# A minibinder against a Desulfuromonas hydrolase

A glycine just past the end of a helix sits at the center of this site, offering a partner backbone atoms with no side chain in the way. It belongs to an alpha/beta fold hydrolase from an unclassified Desulfuromonas, and the sequence shown may be one domain of that protein.

Target: MKAIVNGKKINYSVAGQGKAVVLLGGEEQALAQENLLAESGYRVIVPDLSQTGESRDCSLAGKVVALMNYLGTGRAVVAASHFNAELVRTLIDRYPQRFADVVILDGSTEENTANLAARLHRLRGARQSGVRLSRVA

Starting binder, 71 residues: SRALGERIVEDLAKRMGMPEEQLDAIRQMSLAERFERLRNFVEDVEDDPKIVSAEDAARIRRIIDDYLAAQ

Predicted structure:
Amino acid sequence: MKAIVNGKKINYSVAGQGKAVVLLGGEEQALAQENLLAESGYRVIVPDLSQTGESRDCSLAGKVVALMNYLGTGRAVVAASHFNAELVRTLIDRYPQRFADVVILDGSTEENTANLAARLHRLRGARQSGVRLSRVA
Amino acid sequence: SRALGERIVEDLAKRMGMPEEQLDAIRQMSLAERFERLRNFVEDVEDDPKIVSAEDAARIRRIIDDYLAAQ
Repeated sequence: MKAIVNGKKINYSVAGQGKAVVLLGGEEQALAQENLLAESGYRVIVPDLSQTGESRDCSLAGKVVALMNYLGTGRAVVAASHFNAELVRTLIDRYPQRFADVVILDGSTEENTANLAARLHRLRGARQSGVRLSRVA
Repeated sequence: SRALGERIVEDLAKRMGMPEEQLDAIRQMSLAERFERLRNFVEDVEDDPKIVSAEDAARIRRIIDDYLAAQ
């Protein structure tokens, strides 16, 4: 898929429905990881950051957030390989309100998915603990 | 009306912290796509008490859902 943001083309894929995950990983690993996350109930956004055109002065972080703006993604978890550590740091530093957490893609697709699920459940558990009546069976 | 409902949802999204550049990007879409993107925004931020209260998120979601159901 393509998005045109501020006159620049950004290729991307979106799979699944649910809470947003921005997936910054390797090429073939990214597809398998995208598919498992989508099947697990997440909205997975995979930007194609290999496009470098004349917009080299635009930071890659700005391109990721511009894509999120186009897609209506208010806040997401970043799932990223260690090769994207500097990009992830920049995203969190410049756009802290757009990212809820970071998950490092350093295991199998199943391990990464379980780690992300555990982090999201921790955030939801804290919110639901504030509403104790919702936990009474 | 359609135009009034669209403005109300956009005003509420701004109050809930949607950046203007995000709203501007959405405005370039068809109406159905805009409301789906606005629903995505609410879904993405409704569980974060630092951004939005649960009551406010639920109010905005009801408005969007009522509009989409009336399509």

All structures and binding effects here are computed estimates that experiments would still have to confirm. Each candidate carries one mutation in the binder and is compared with the incumbent, the best design so far.

## Helix 3 and the helices before it

Asp44Leu is computed to be strongly unfavorable. In helix 3, Asp44 forms a salt bridge with target Arg43, hydrogen-bonds to the backbone of target Gly74 and lies against the target loop from Thr73 to Arg75. Leucine can make neither polar interaction, which may be why no reliable complex emerges.

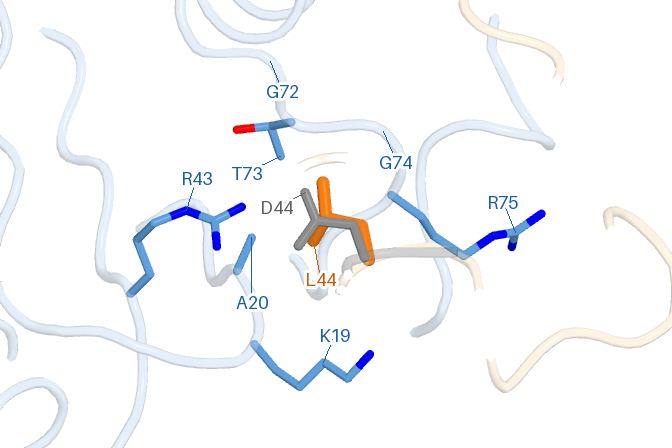
Asp44Leu overlaid on the incumbent's pose near target Arg43 and Gly74, with the old side chain gray, the new one orange and target residues blue. Only one of the repeated predictions is pictured each time, with dashes for its possible hydrogen bonds; the description keeps to bonds found in a majority of the models.

With Arg15Phe, predicted binding is greatly improved. Neither side chain at this helix 1 position touches the target consistently. Elsewhere, binder Gln22 gains a hydrogen bond to the backbone of target Thr73, and binder Asp48 a salt bridge to target Arg127, while binder Glu46 and Asp47 lose backbone hydrogen bonds to that arginine. The effect appears indirect, perhaps through the binder's own packing. This candidate becomes the incumbent.

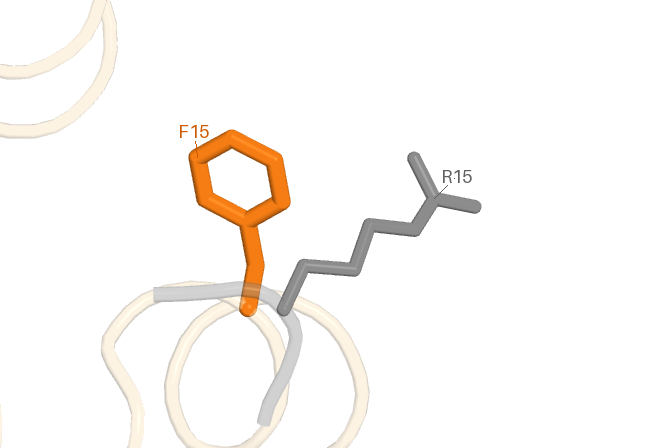
Arg15Phe, with the old binder overlaid on the new pose and no target residue near enough to draw.

Val45Arg sharply reduces predicted binding. The helix 3 valine only grazes the target, whereas arginine reaches target Gly74 and brings its positive charge close to target Arg75. Repulsion is a plausible cause, and the backbone hydrogen bond between binder Phe41 and target Gly72 also disappears.

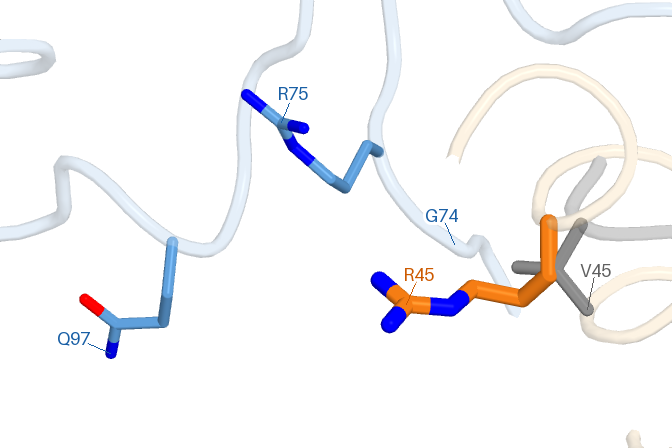
Val45Arg beside target Gly74, Arg75 and Gln97.

Gln22Asp is computed to be highly unfavorable. From helix 2, glutamine rests against target Asn69 and Gly72 and hydrogen-bonds to target Arg98 and the Thr73 backbone. Aspartate is shorter and cannot donate a side-chain hydrogen bond, so it probably cannot maintain this network. The model finds no dependable placement for the binder.

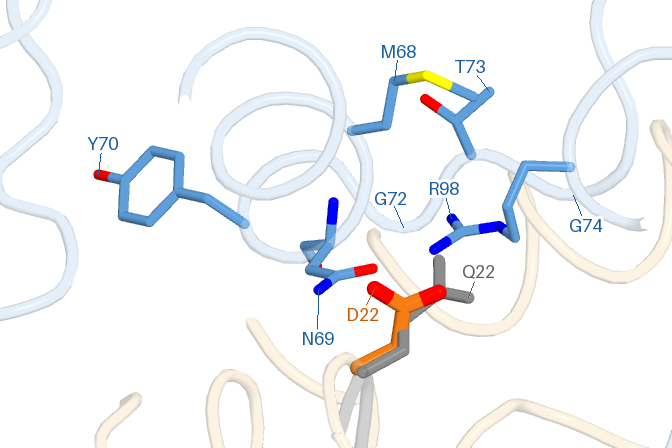
Gln22Asp overlaid on the incumbent's pose near target Asn69, Gly72, Thr73 and Arg98.

## Around the target's helix end

Predicted binding is greatly reduced by Arg37Tyr. This helix 3 arginine hydrogen-bonds to the backbone of target Tyr70 and lies along target Leu71 and Gly72. Tyrosine bonds to the backbone of target Asn69 instead, the binder moves, and its Gln22 loses the link to target Arg98. Arginine may suit this spot because helix ends expose carbonyl oxygens that welcome a positive hydrogen-bond donor.

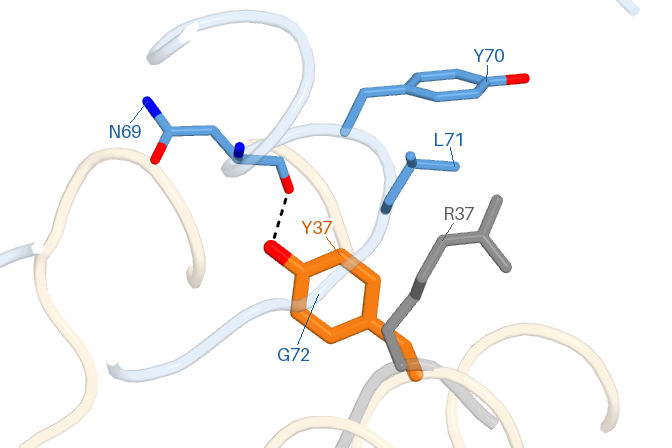
Arg37Tyr against target Asn69, Tyr70, Leu71 and Gly72.

Asp47Tyr is computed to be unfavorable. In the loop after helix 3, Asp47 forms salt bridges with target Lys19, Arg124 and Arg127. Tyrosine exchanges these for a hydrogen bond to the backbone of target Ala20 and broad contact that includes target Val77, Ala100 and Leu120, and the binder repositions. The added surface apparently does not repay the lost charge pairing.

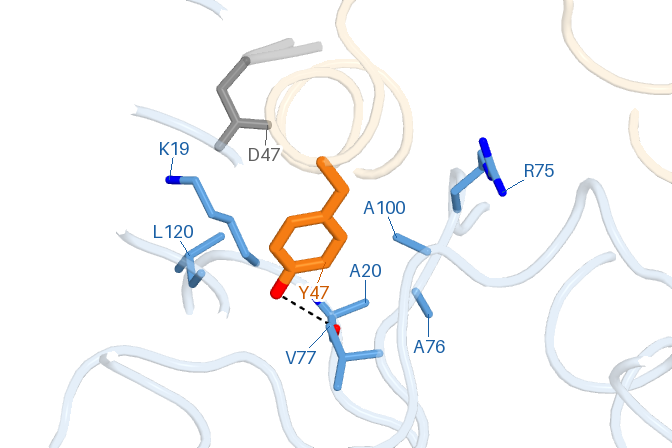
Asp47Tyr near target Lys19, Ala20, Val77, Ala100 and Leu120, with the old binder overlaid on the new pose.

Arg37His leaves predicted binding much reduced. No trustworthy binding mode is found. Histidine is shorter than arginine and mostly neutral, so it is probably a poor substitute at the backbone of target Tyr70.

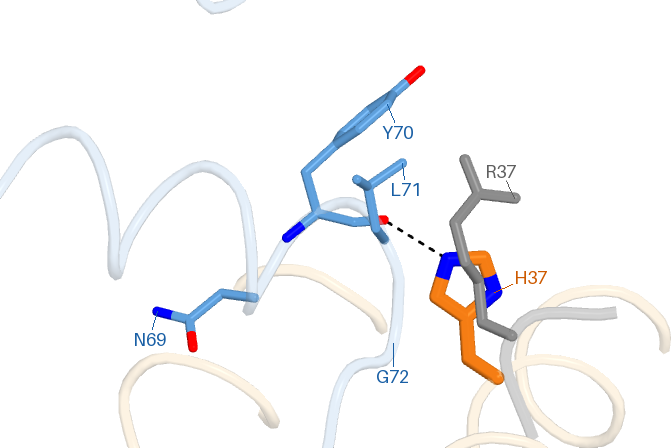
Arg37His near target Tyr70, Leu71 and Gly72.

Ala25Val is computed to be favorable. Alanine in helix 2 touches only target Asn69, while valine also reaches target Val5 and Tyr70, plausibly filling a small nonpolar gap. Nearby, binder Gln22 gains a hydrogen bond to the backbone of target Met68. The new incumbent carries Arg15Phe + Ala25Val.

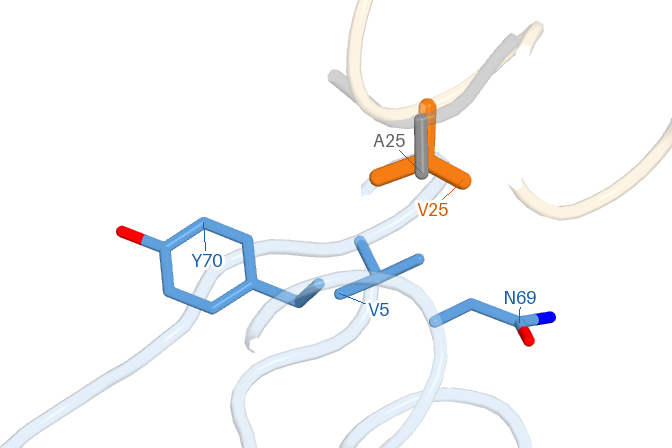
Ala25Val beside target Val5, Asn69 and Tyr70.

On this background, Gln22Asp again greatly reduces predicted binding. Glutamine now links target Arg98 with the backbones of target Met68 and Thr73, and without it no credible complex forms. Aspartate could in principle pair with the arginine, but reach and hydrogen-bond donation seem to matter more.

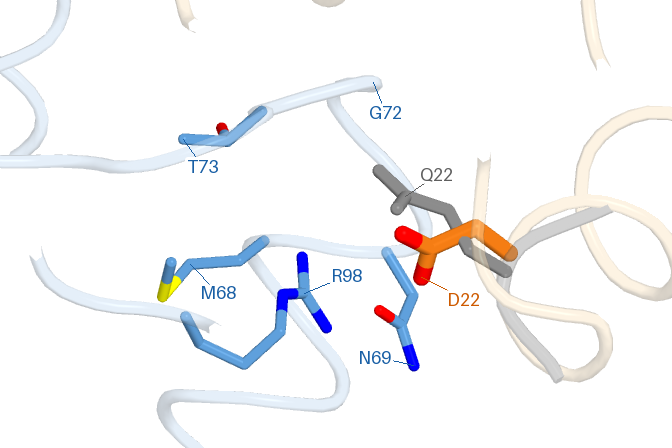
Gln22Asp overlaid on the incumbent's pose near target Met68, Thr73 and Arg98.

## The basic patch and the central loop

Asn40Arg is computed to be very unfavorable. The helix 3 asparagine sits against target Arg43 and hydrogen-bonds to the backbone of target Leu71. A long, positive side chain would likely crowd and repel that arginine, though the binder's placement is too uncertain to show this.

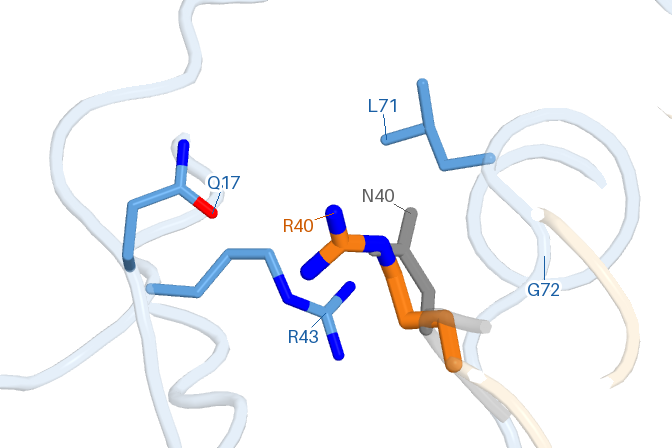
Asn40Arg near target Arg43 and Leu71.

Under Asp47Pro, predicted binding is steeply reduced. The salt bridges to target Lys19 and Arg124 vanish, and proline makes no lasting contact in return. Binder Phe41 also loses side-chain contact with target Gly72 and Thr73. Together with the tyrosine result, this suggests that position 47 needs its negative charge.

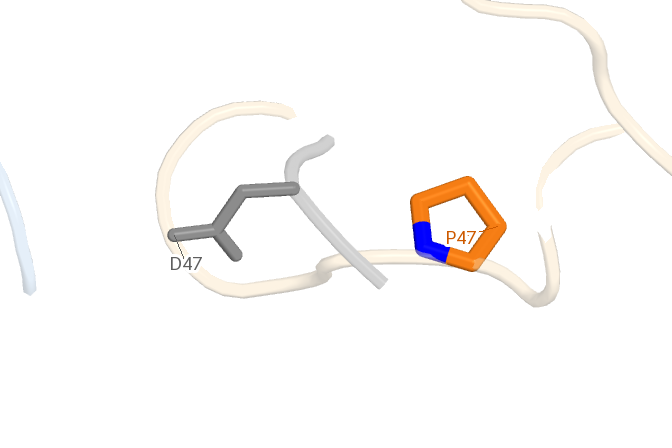
Asp47Pro, with the old binder overlaid on the new pose and no target residue within drawing range.

Asp44Glu is computed to be strongly unfavorable. Glutamate keeps the charge and a hydrogen bond to the backbone of target Gly74, but loses the salt bridge with target Arg43 and the bond to the backbone of target Ala20. It bonds to the backbone of target Arg75 instead, and the binder settles differently. With leucine also disfavored, the position seems to require both aspartate's charge and its short length.

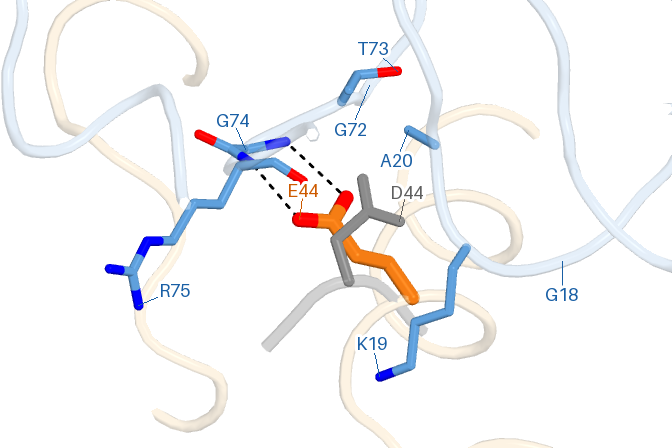
Asp44Glu among target Lys19, Ala20, Gly74 and Arg75.

Arg37Ile brings a large reduction in predicted binding. The model cannot place this binder with any certainty. Isoleucine's side chain has no donor for the backbone of target Tyr70, and nonpolar contact alone appears insufficient.

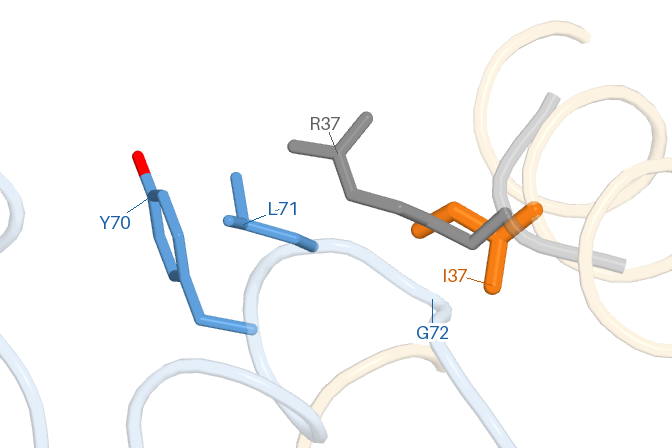
Arg37Ile near target Tyr70, Leu71 and Gly72.

## Interface edges and core

With Glu46Lys, predicted binding is essentially unchanged, and the incumbent stays. Neither residue at this loop position holds a contact with the target, which probably explains why a charge reversal is tolerated.

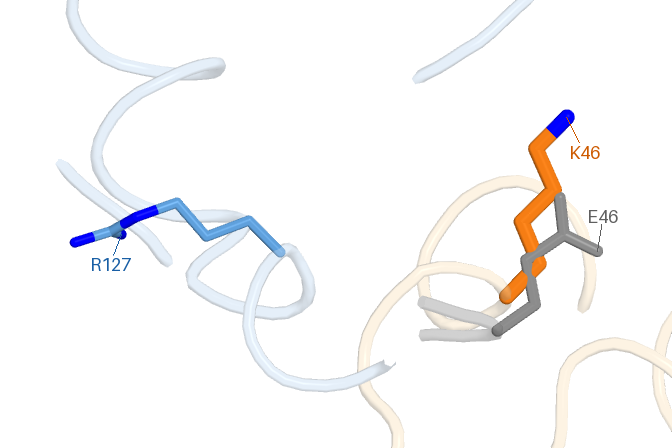
Glu46Lys with target Arg127 nearby.

Val25Leu is computed to be unfavorable. Leucine touches target Val5, Asn69 and Tyr70 just as valine does, but binder Gln22 loses its hydrogen bond to target Arg98. Alanine seems to underfill this space, while leucine may be bulky enough to disturb its neighbors.

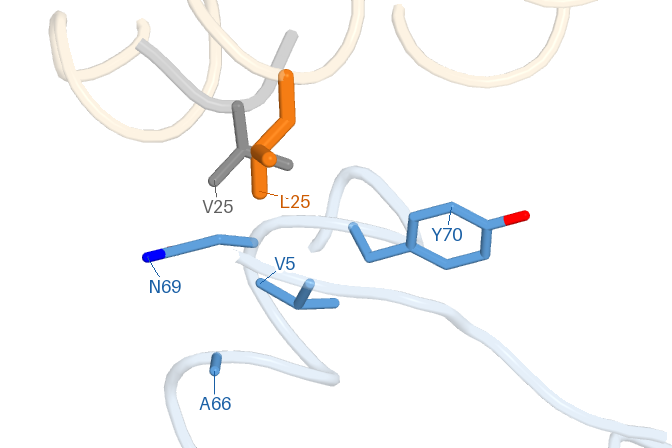
Val25Leu beside target Val5, Ala66, Asn69 and Tyr70.

Retested in the present incumbent, Arg37Tyr leaves predicted binding greatly reduced. The hydrogen bond again moves from the backbone of target Tyr70 to that of Asn69, and binder Val25 loses touch with both residues. None of the replacements tried appears to match arginine's combination of reach, charge and hydrogen bonding.

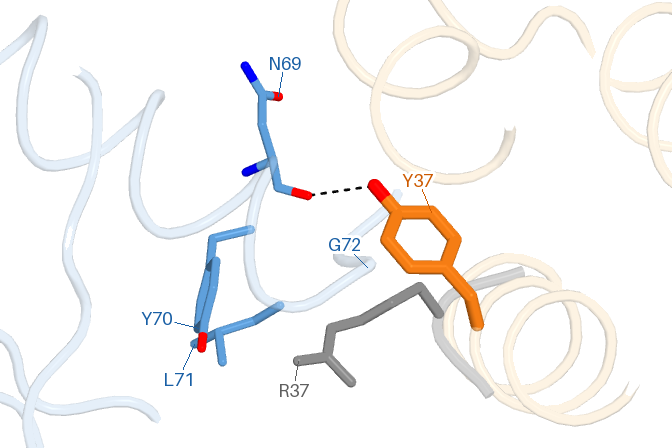
Arg37Tyr in the Val25 background, near target Asn69, Tyr70 and Gly72.

Pro49Glu is computed to be about neutral and is not kept. This loop position has no persistent target contact before or after, so the added charge seems to find no partner.

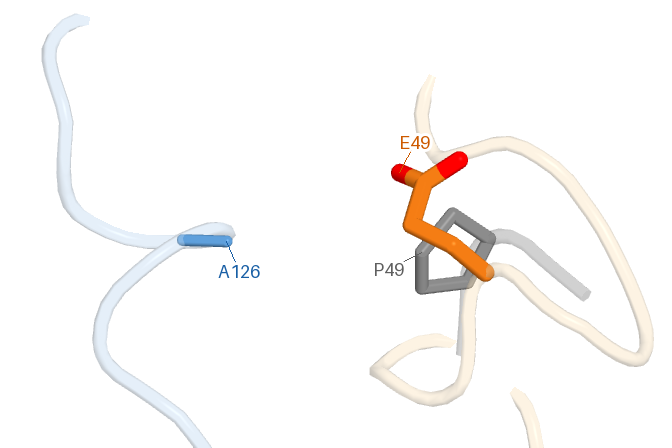
Pro49Glu near target Ala126.

Phe41Leu sharply reduces predicted binding. In helix 3, Phe41 makes a backbone-to-backbone hydrogen bond with target Gly72 and covers the target loop from Gly72 to Gly74. Leucine has the same backbone groups, yet yields no convincing complex. The flat ring probably fits this glycine-rich surface and helps hold the backbone bond in place.

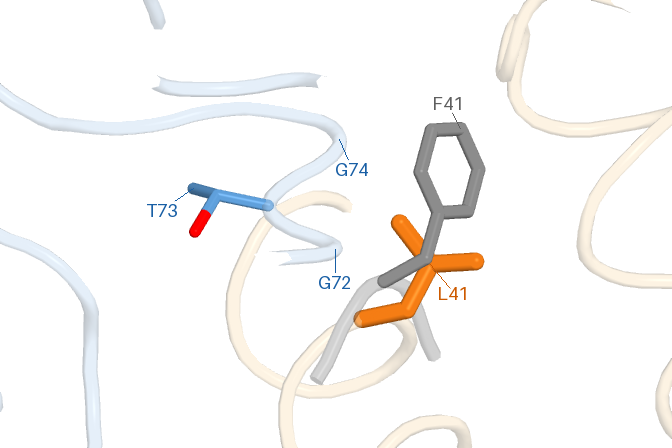
Phe41Leu against target Gly72, Thr73 and Gly74.

## The whole interface

The best design is Arg15Phe + Ala25Val, with a confidently modelled interface and predicted binding greatly improved over the start.

Final binder: SRALGERIVEDLAKFMGMPEEQLDVIRQMSLAERFERLRNFVEDVEDDPKIVSAEDAARIRRIIDDYLAAQ

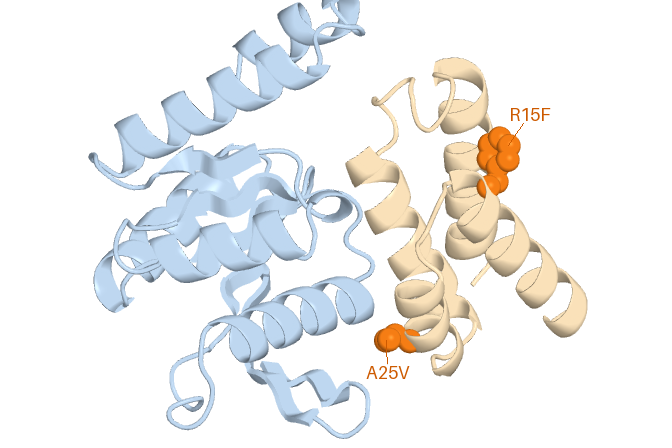
The final complex, with the target pale blue, the binder pale orange and the side chains that differ from the start as orange spheres.

The predictions favor a binder that grips the target's helix end and glycine loop with precisely sized side chains. On the binder, that means glutamine at 22 and arginine at 37 for hydrogen bonds to exposed backbone, an aromatic phenylalanine at 41 over the loop, and a compact valine at 25 against target Val5 and Tyr70. Phenylalanine at 15 is also favored, apparently indirectly.

Facing the target's basic residues, the predictions prefer asparagine at 40, a short aspartate at 44 for target Arg43, and aspartate at 47 for target Lys19 and Arg124. Binder positions 46 and 49 tolerate the changes tried. The predictions argue against arginine at 40 or 45, extra length at 25 or 44, and trading salt bridges for nonpolar contact.